Scientist: The target is a transcription factor TFIIB cyclin-like domain-containing protein from a Nitrosopumilales archaeon.

Target sequence: MVIELDIRIPTVDPIKCIARIANQINLNQKIKQKAIKIMNAAIKSALSAGKSPMGLAASTLYLSCLINGCNNMGQTVFAQTAGVTEVTIRNICKNLRNHLDLS

Starting nanobody, numbered sequentially: QVQLVESGGGLVQAGGSLTLSCVASGRSFSLYSMGWFRQAPGKEREFVAAISYNGGSTNYADSVKGRFTISRDDAKNTVYLQMNSLKPEETAVYYCAAGLGDTIGPPRDEYDYWGQGTQVTVSS

This is the structural model for those sequences.
């Protein structure tokens, strides 16, 4: 007798990760929407492969804050909220800034 | 993919003043913090000053507070270091560095891009 298990590998939606982090620290819709645009550009450019979904989400939100001017939100806030390190955020942001036009 | 080019170094008498400039090329200068480090002969590269991406925060090494001022001009993609009341022990190669937006701390490993340096010599 063989029991087949319905084992699903968790699919982490990066847009949901952005929303979760943004809601936890009360970021407005302008910040969320810009982060989603950066995330979509990263996916199109194959920059998301092998990266933590929470790290990517934190990094896109952080970059959105730099662009839109939410100055009280630094690397530490996003790292702590997302459960990643500041090094992770710096490395992902460096990669995104080197390959995407974020201005 | 950011290139940093320092200028403005030279020879100056003790007590004198000098302004260093660092011009950045590449993408999105307005997202970078900018900093200055220096390295005297036989010593480790040390932090001098940094300014956040929007100019809202600055940090200075204790040894230069009140004498050095960091500023930025995003229209020119340039960061400046105004150095007043210079001392002979401030003779060093001064390096421009760029980091992620709110990076203004002393650890040099937090800065991603570096210039080639400009020599400052303070004669006694």
């Amino acid at each position: 007798m063989v029991i087949e298990l319905d084992i699903r590998i968790p699919t982490v939606d990066p847009i949901k990760c952005i929303a979760r982090i943004a809601n936890q620290i009360n970021l407005n819709q302008k910040i969320k929407q810009k982060a989603i645009k950066i995330m979509n550009a990263a996916i199109k450019s194959a920059l998301s492969a092998g990266k933590s979904p929470m790290g990517l989400a934190a990094s896109t939100l952080y970059l959105s804050c730099l662009i839109n001017g939410c100055n009280n939100m630094g690397q530490t806030v996003f790292a702590q909220t997302a459960g990643v390190t500041e090094v992770t955020i710096r490395n992902i942001c460096k990669n995104l800034r080197n390959h995407l036009d974020l201005s | 993919q950011v290139q940093l080019v320092e200028s403005g170094g030279g020879l100056v008498q003790a007590g004198g003043s000098l302004t260093l400039s660092c011009v950045a090329s590449g993408r999105s200068f307005s997202l970078y913090s900018m900093g200055w480090f220096r390295q005297a002969p036989g010593k480790e590269r040390e932090f001098v000053a940094a300014i956040s991406y929007n100019g809202g925060s600055t940090n200075y090494a204790d040894s230069v507070k009140g004498r050095f001022t960091i500023s930025r001009d995003d229209a020119k993609n340039t960061v400046y270091l105004q150095m007043n009341s210079l001392k002979p022990e401030e003779t060093a190669v001064y390096y421009c560095a760029a980091g992620l937006g709110d990076t203004i701390g002393p650890p040099r490993d937090e800065y991603d891009y570096w210039g080639q340096g400009t020599q400052v010599t303070v004669s006694s």

Colleague: None of these binders has been made or assayed, so every structure and binding effect here is a prediction.

Scientist: What does N54L do in the binder's CDR2?

Colleague: Predicted binding is weaker. N54 hydrogen-bonds to the target's N71, whereas leucine has no polar side-chain group and finds no lasting partner. Binder G101 gains a backbone hydrogen bond to target Y62, but L31 loses its packing against target L102. The starting design remains the template.

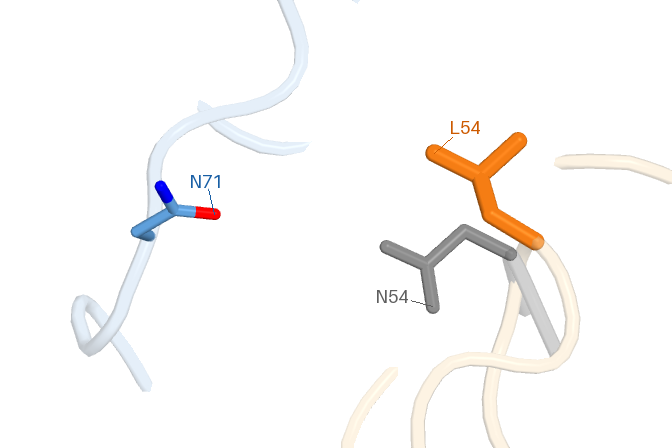
N54L beside target N71, with the old side chain gray, the new one orange and target residues blue. Throughout, dashed lines are the polar contacts of just the one model drawn; the discussion ignores those that don't recur across predictions.

Scientist: And T103N, in CDR3?

Colleague: That is a large predicted loss. T103 hydrogen-bonds to target Q75, which asparagine only grazes, and the neighboring binder D102 also loses a hydrogen bond to Q75. Both threonine and asparagine are polar, so the exact placement of the hydroxyl probably matters.

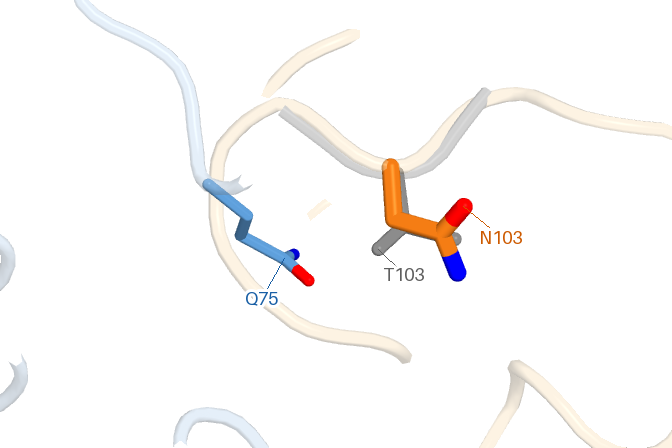
T103N with target Q75.

Scientist: What about E110Y/D112W, further along CDR3?

Colleague: The pair is predicted to be tolerated, with no clear gain, so the template stays. Tyrosine rests against target R90 as glutamate does. Tryptophan keeps the packing on target K94 and adds C93, but gives up aspartate's salt bridge to R97. Elsewhere, binder Y32 gains a hydrogen bond to R97 while Q1 loses one to target N98. Such trades may cancel out.

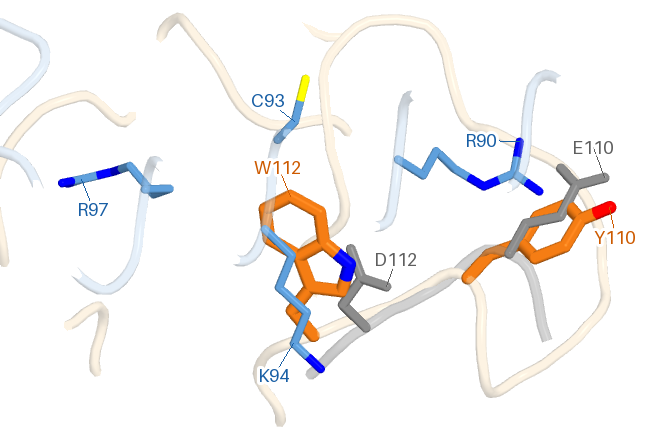
E110Y/D112W with target R90, C93, K94 and R97.

Scientist: How does L31M/Y32N fare in CDR1?

Colleague: It comes out ahead in the prediction and becomes the template. Methionine keeps leucine's contacts with target L66, I67 and R97, though not L102. At binder position 32, tyrosine's packing on R97 gives way to a hydrogen bond from asparagine, and binder L100 shifts onto target L66. A flexible hydrophobic chain beside a small polar one plausibly suits this mixed surface, but neither substitution can be credited alone.

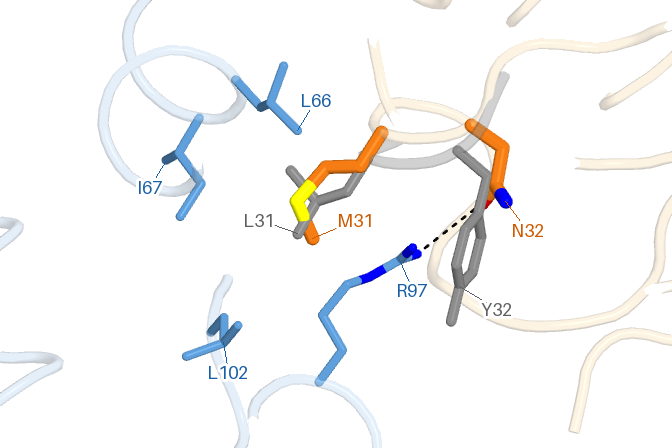
L31M/Y32N with target L66, I67, R97 and L102.

Scientist: What happens with L100P in CDR3?

Colleague: It is expected to hurt badly. The binder's L100 lies against target Y62, L66, C93 and R97, and its backbone hydrogen-bonds to Q75. With proline, no reliable binding arrangement emerges. Proline restricts the backbone, lacks an amide hydrogen and has less reach, any of which could unsettle the loop.

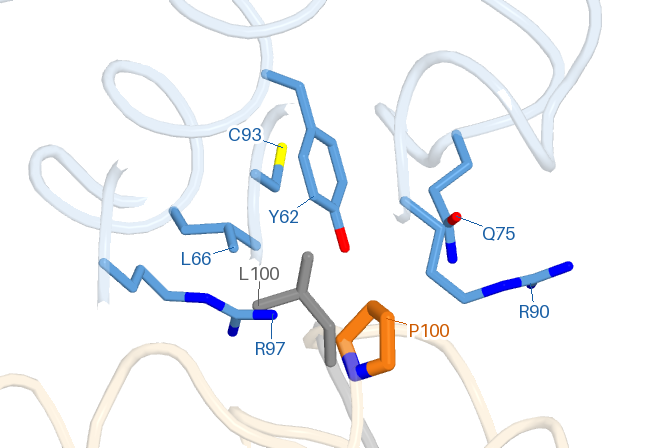
L100P with target Y62, L66, Q75, R90, C93 and R97.

Scientist: And L100I at the same position?

Colleague: Predicted binding is stronger, and this becomes the template. Isoleucine keeps the backbone bond to target Q75 and the packing on L66 and R97, while trading Y62 and C93 for R90. Binder D112 also gains packing on target K94, and Y113 a hydrogen bond to N98. Branching closer to the backbone may seat the loop better while keeping it hydrophobic.

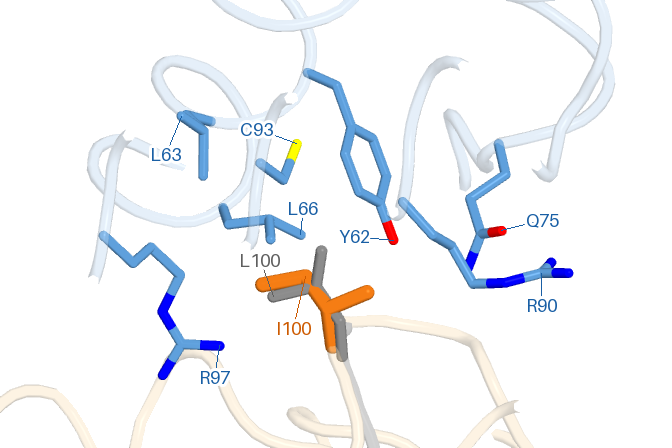
L100I with target Y62, L63, L66, Q75, R90, C93 and R97.

Scientist: Back in CDR1, what does M31N do?

Colleague: The design falls far behind in the prediction. Methionine covers target L66 and I67, but asparagine reaches only L66. A short polar amide is probably a poor cover for these hydrophobic helix residues.

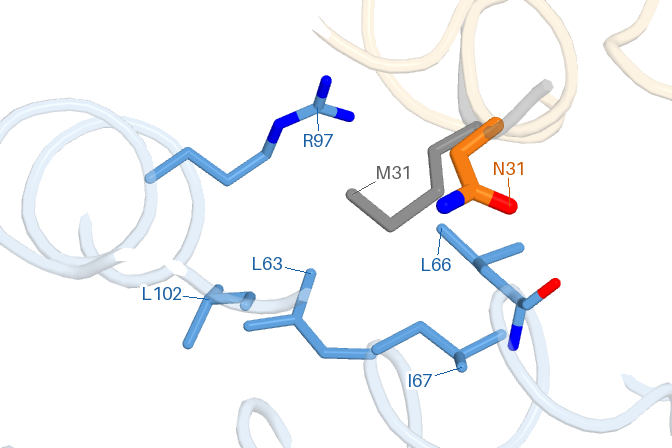
M31N with target L63, L66, I67, R97 and L102.

Scientist: What about D112R in CDR3?

Colleague: It is predicted to be very damaging. In the template, D112 packs against target K94 and forms a salt bridge with it. The arginine design has no dependable docked structure. Since tryptophan is tolerated here alongside E110Y, the likelier problem is adding positive charge near target K94 and R97, more than losing the acid.

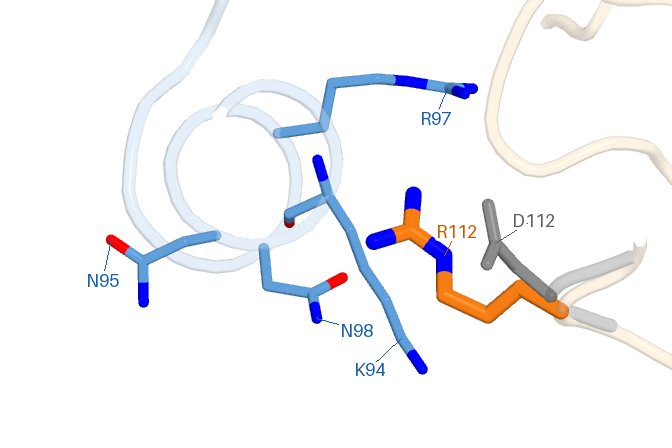
D112R laid onto the earlier design's pose, with target K94, N95, R97 and N98.

Scientist: And Y113W next door?

Colleague: Predicted binding is essentially unchanged, so the template keeps tyrosine. Y113 hydrogen-bonds to target N98, while tryptophan leans on R97 instead. The new packing may make up for the lost bond.

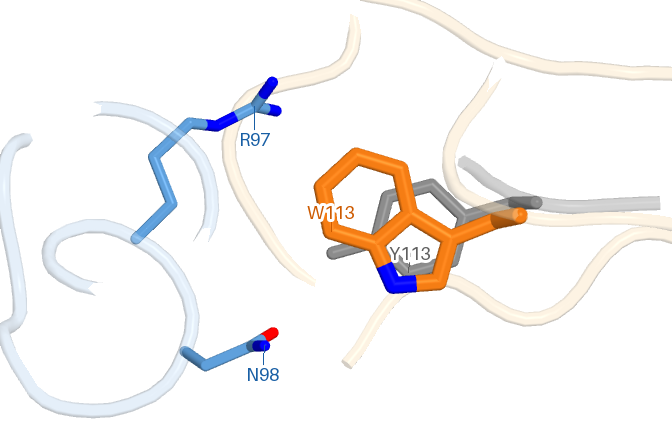
Y113W with target R97 and N98.

Scientist: How does Y53L/G99D do, spanning CDR2 and CDR3?

Colleague: The predicted loss is large. Binder Y53 packs on target L66, and G99 only brushes R97. With both changed, the complex cannot be placed with confidence. Leucine may cover L66 less well, or aspartate may crowd a spot that needs glycine, but this design cannot separate the two.

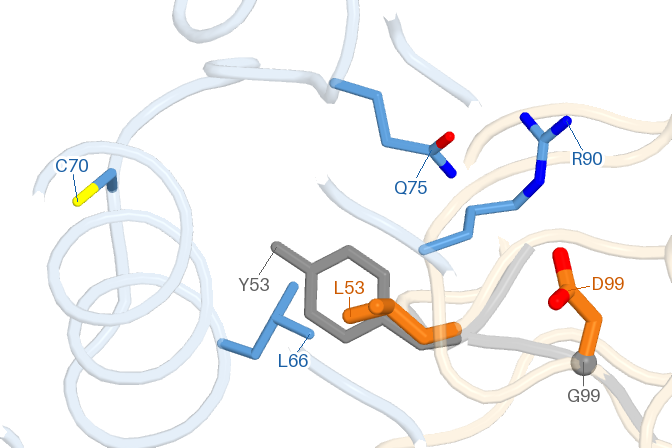
Y53L/G99D laid onto the earlier design's pose, with target L66, C70, Q75 and R90.

Scientist: What does G101P do in CDR3?

Colleague: Predicted binding is much weaker. The binder's G101 makes only glancing contact with target Y62 and L66, yet proline leaves no trustworthy binding arrangement. Glycine may allow a backbone turn or close approach that its neighbors I100 and D102 depend on.

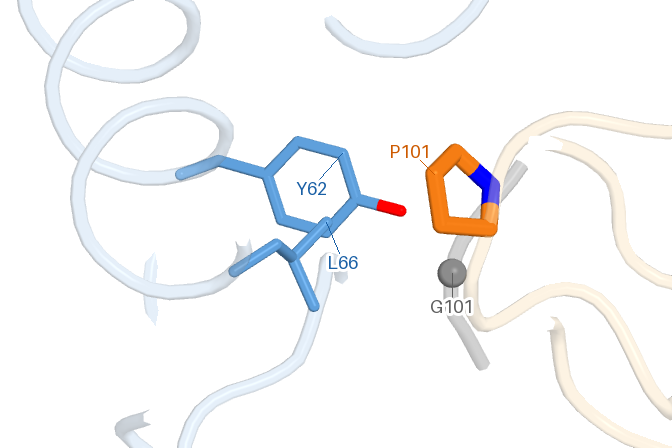
G101P with target Y62 and L66.

Scientist: And R108L, in the same loop?

Colleague: It is neutral in the prediction and is not carried forward. Neither arginine nor leucine makes a sustained contact with the target, which probably explains the indifference.

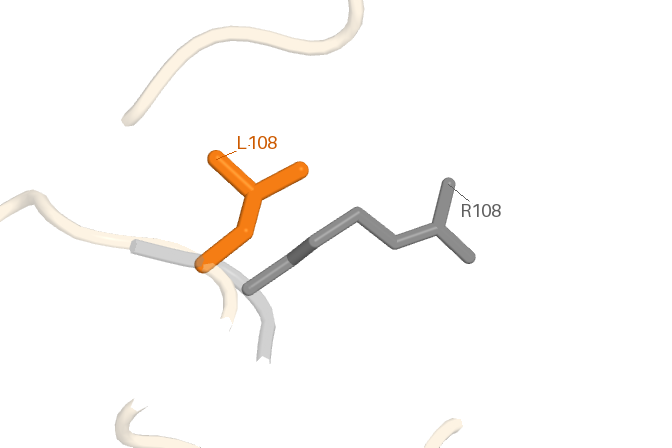
R108L, with no target residue close enough to be drawn.

Scientist: What about R27H in CDR1?

Colleague: It is expected to help, and it becomes the template. Arginine forms a salt bridge with the target's D101. Histidine gives that up, but packs on target R97 and hydrogen-bonds to its backbone, while binder S28 gains a backbone hydrogen bond to R97 too. The compact ring may let CDR1 settle against that helix, which appears to be worth more than the salt bridge.

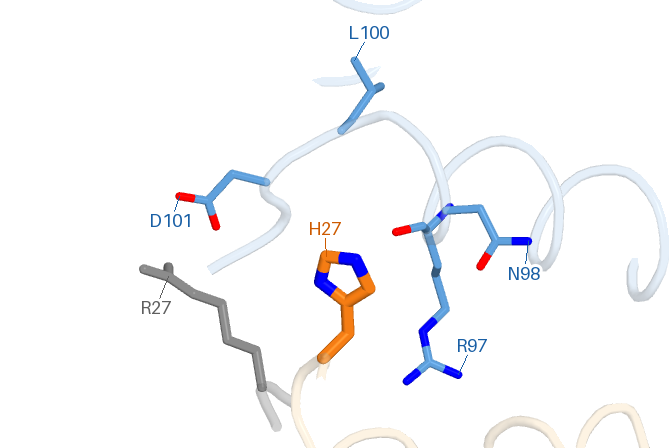
R27H with target R97, N98, L100 and D101.

Scientist: How does N32Q fare, also in CDR1?

Colleague: It comes out behind in the prediction. N32 hydrogen-bonds to target R97, but glutamine scarcely meets it. Binder H27 and S28 lose their hydrogen bonds to R97 as well, and I100 loses a backbone bond to target Y62. The amide is the same, so the extra methylene probably misplaces it and disturbs the neighbors.

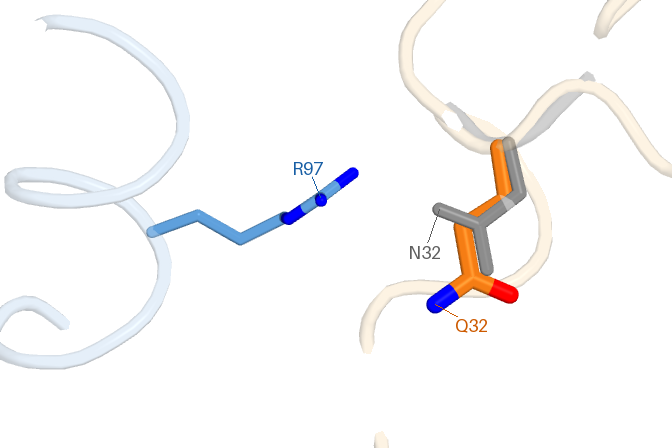
N32Q with target R97.

Scientist: What happens with D102Y in CDR3?

Colleague: That is a heavy predicted loss. Binder D102 hydrogen-bonds to target Y62 and to both the side chain and backbone of Q75, and packs on G74. Tyrosine keeps the backbone bond to Y62 and lies along target N72, M73 and G74, bonding to the N72 backbone, but loses Q75. Binder S28 and I100 also lose contacts. The ring's new packing seems a poor replacement for a small carboxylate's hydrogen-bond network.

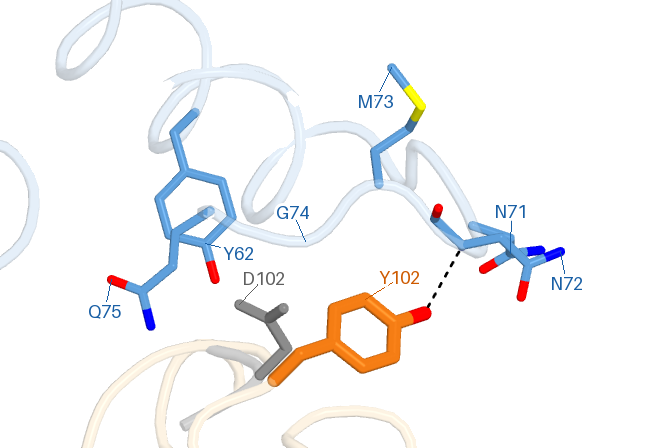
D102Y with target Y62, N71, N72, M73, G74 and Q75.

Scientist: And E110Q, later in that loop?

Colleague: It is predicted to be tolerated, and the template stays as it is. Glutamine packs on target R90 just as glutamate does, and binder M31 picks up target L102. Together with the earlier tyrosine, this suggests that the R90 contact does not need a negative charge.

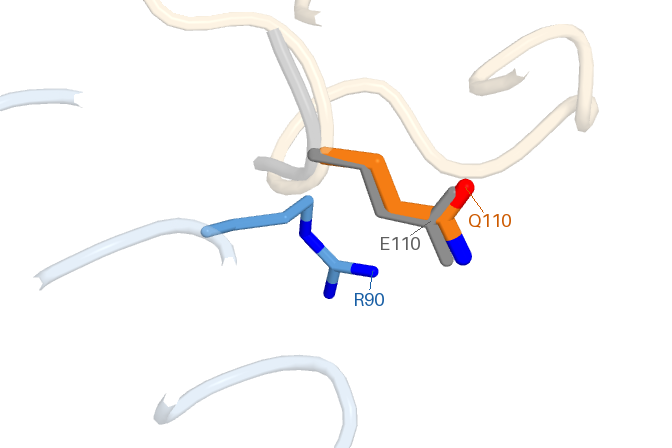
E110Q with target R90.

Scientist: What if I100L puts the original leucine back?

Colleague: That is expected to hurt. Both side chains now touch target Y62, L66 and R97, and the backbone bond to Q75 survives. But leucine packs on C93 in place of R90, and the backbone bond to Y62 disappears. This agrees with the earlier comparison and suggests that shape matters even between isomers.

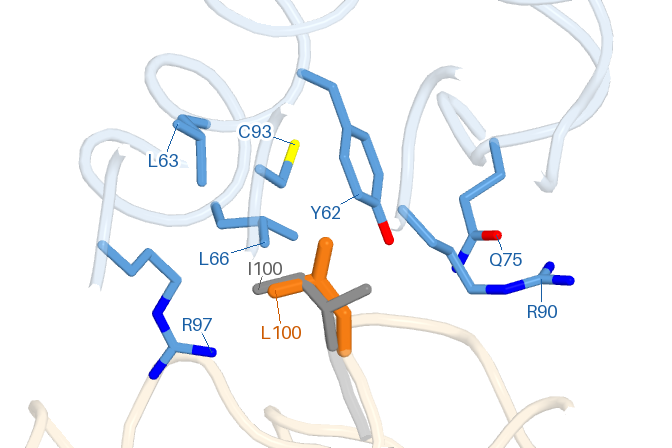
I100L with target Y62, L63, L66, Q75, R90, C93 and R97.

Scientist: What does G101I do beside it?

Colleague: It is predicted to be severely damaging. Binder G101 skims target Y62 and L66, and isoleucine in its place yields no convincing complex. Proline does likewise, so the position probably needs glycine's small size or backbone freedom, despite the hydrophobic surface nearby.

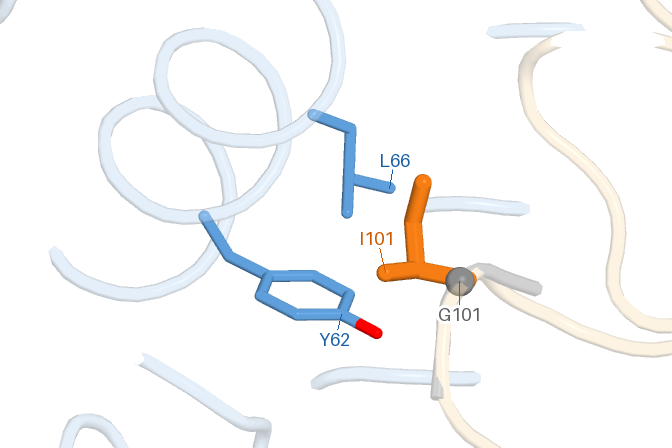
G101I laid onto the earlier design's pose, with target Y62 and L66.

Scientist: And S28W in CDR1?

Colleague: Predicted binding is weaker. Tryptophan packs on target R97, but the backbone hydrogen bond from binder position 28 to R97 is lost, as is H27's bond to the R97 backbone. Binder D112 gains a salt bridge to R97, apparently too little to compensate. The bulky ring may push CDR1 out of position.

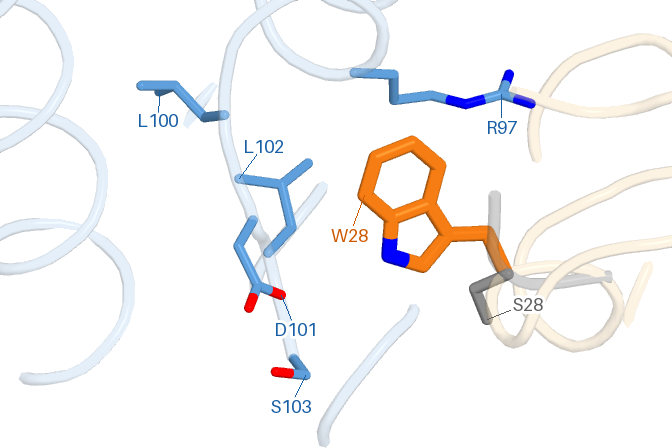
S28W with target R97, L100, D101, L102 and S103.

Scientist: Which design is best overall?

Colleague: The template carrying R27H/L31M/Y32N/L100I. Its predicted binding is far stronger than the starting design's, and its interface is modelled with confidence.

Final sequence: QVQLVESGGGLVQAGGSLTLSCVASGHSFSMNSMGWFRQAPGKEREFVAAISYNGGSTNYADSVKGRFTISRDDAKNTVYLQMNSLKPEETAVYYCAAGIGDTIGPPRDEYDYWGQGTQVTVSS

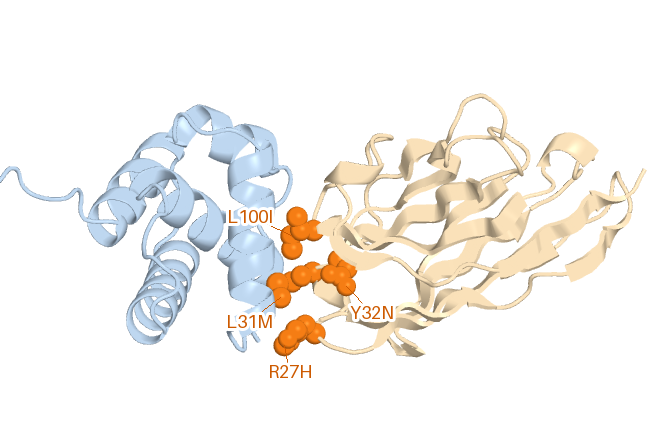
The whole final complex, with the target pale blue, the binder pale orange and side chains that differ from the start as orange spheres.

Scientist: So what does this target want from a binder?

Colleague: The predictions favor hydrophobic cover around target L66, flanked by well-placed hydrogen bonds. The binder's M31, Y53 and I100 supply the cover, with isoleucine preferred over leucine at 100. On one side, binder D102 bonds to target Y62 and Q75, and T103 to Q75. On the other, compact H27, S28 and N32 gather around target R97. The predictions also favor keeping glycine at binder position 101 and asparagine at 54, while 108, 110 and 113 accept the substitutions tried.

They disfavor proline at binder position 100, proline or bulk at 101, a short polar residue at 31, positive charge at 112 and the Y53L/G99D pair. They also argue against larger side chains at 28, 102 and 103, or glutamine at 32, all of which disrupt hydrogen bonds in the modelled interface.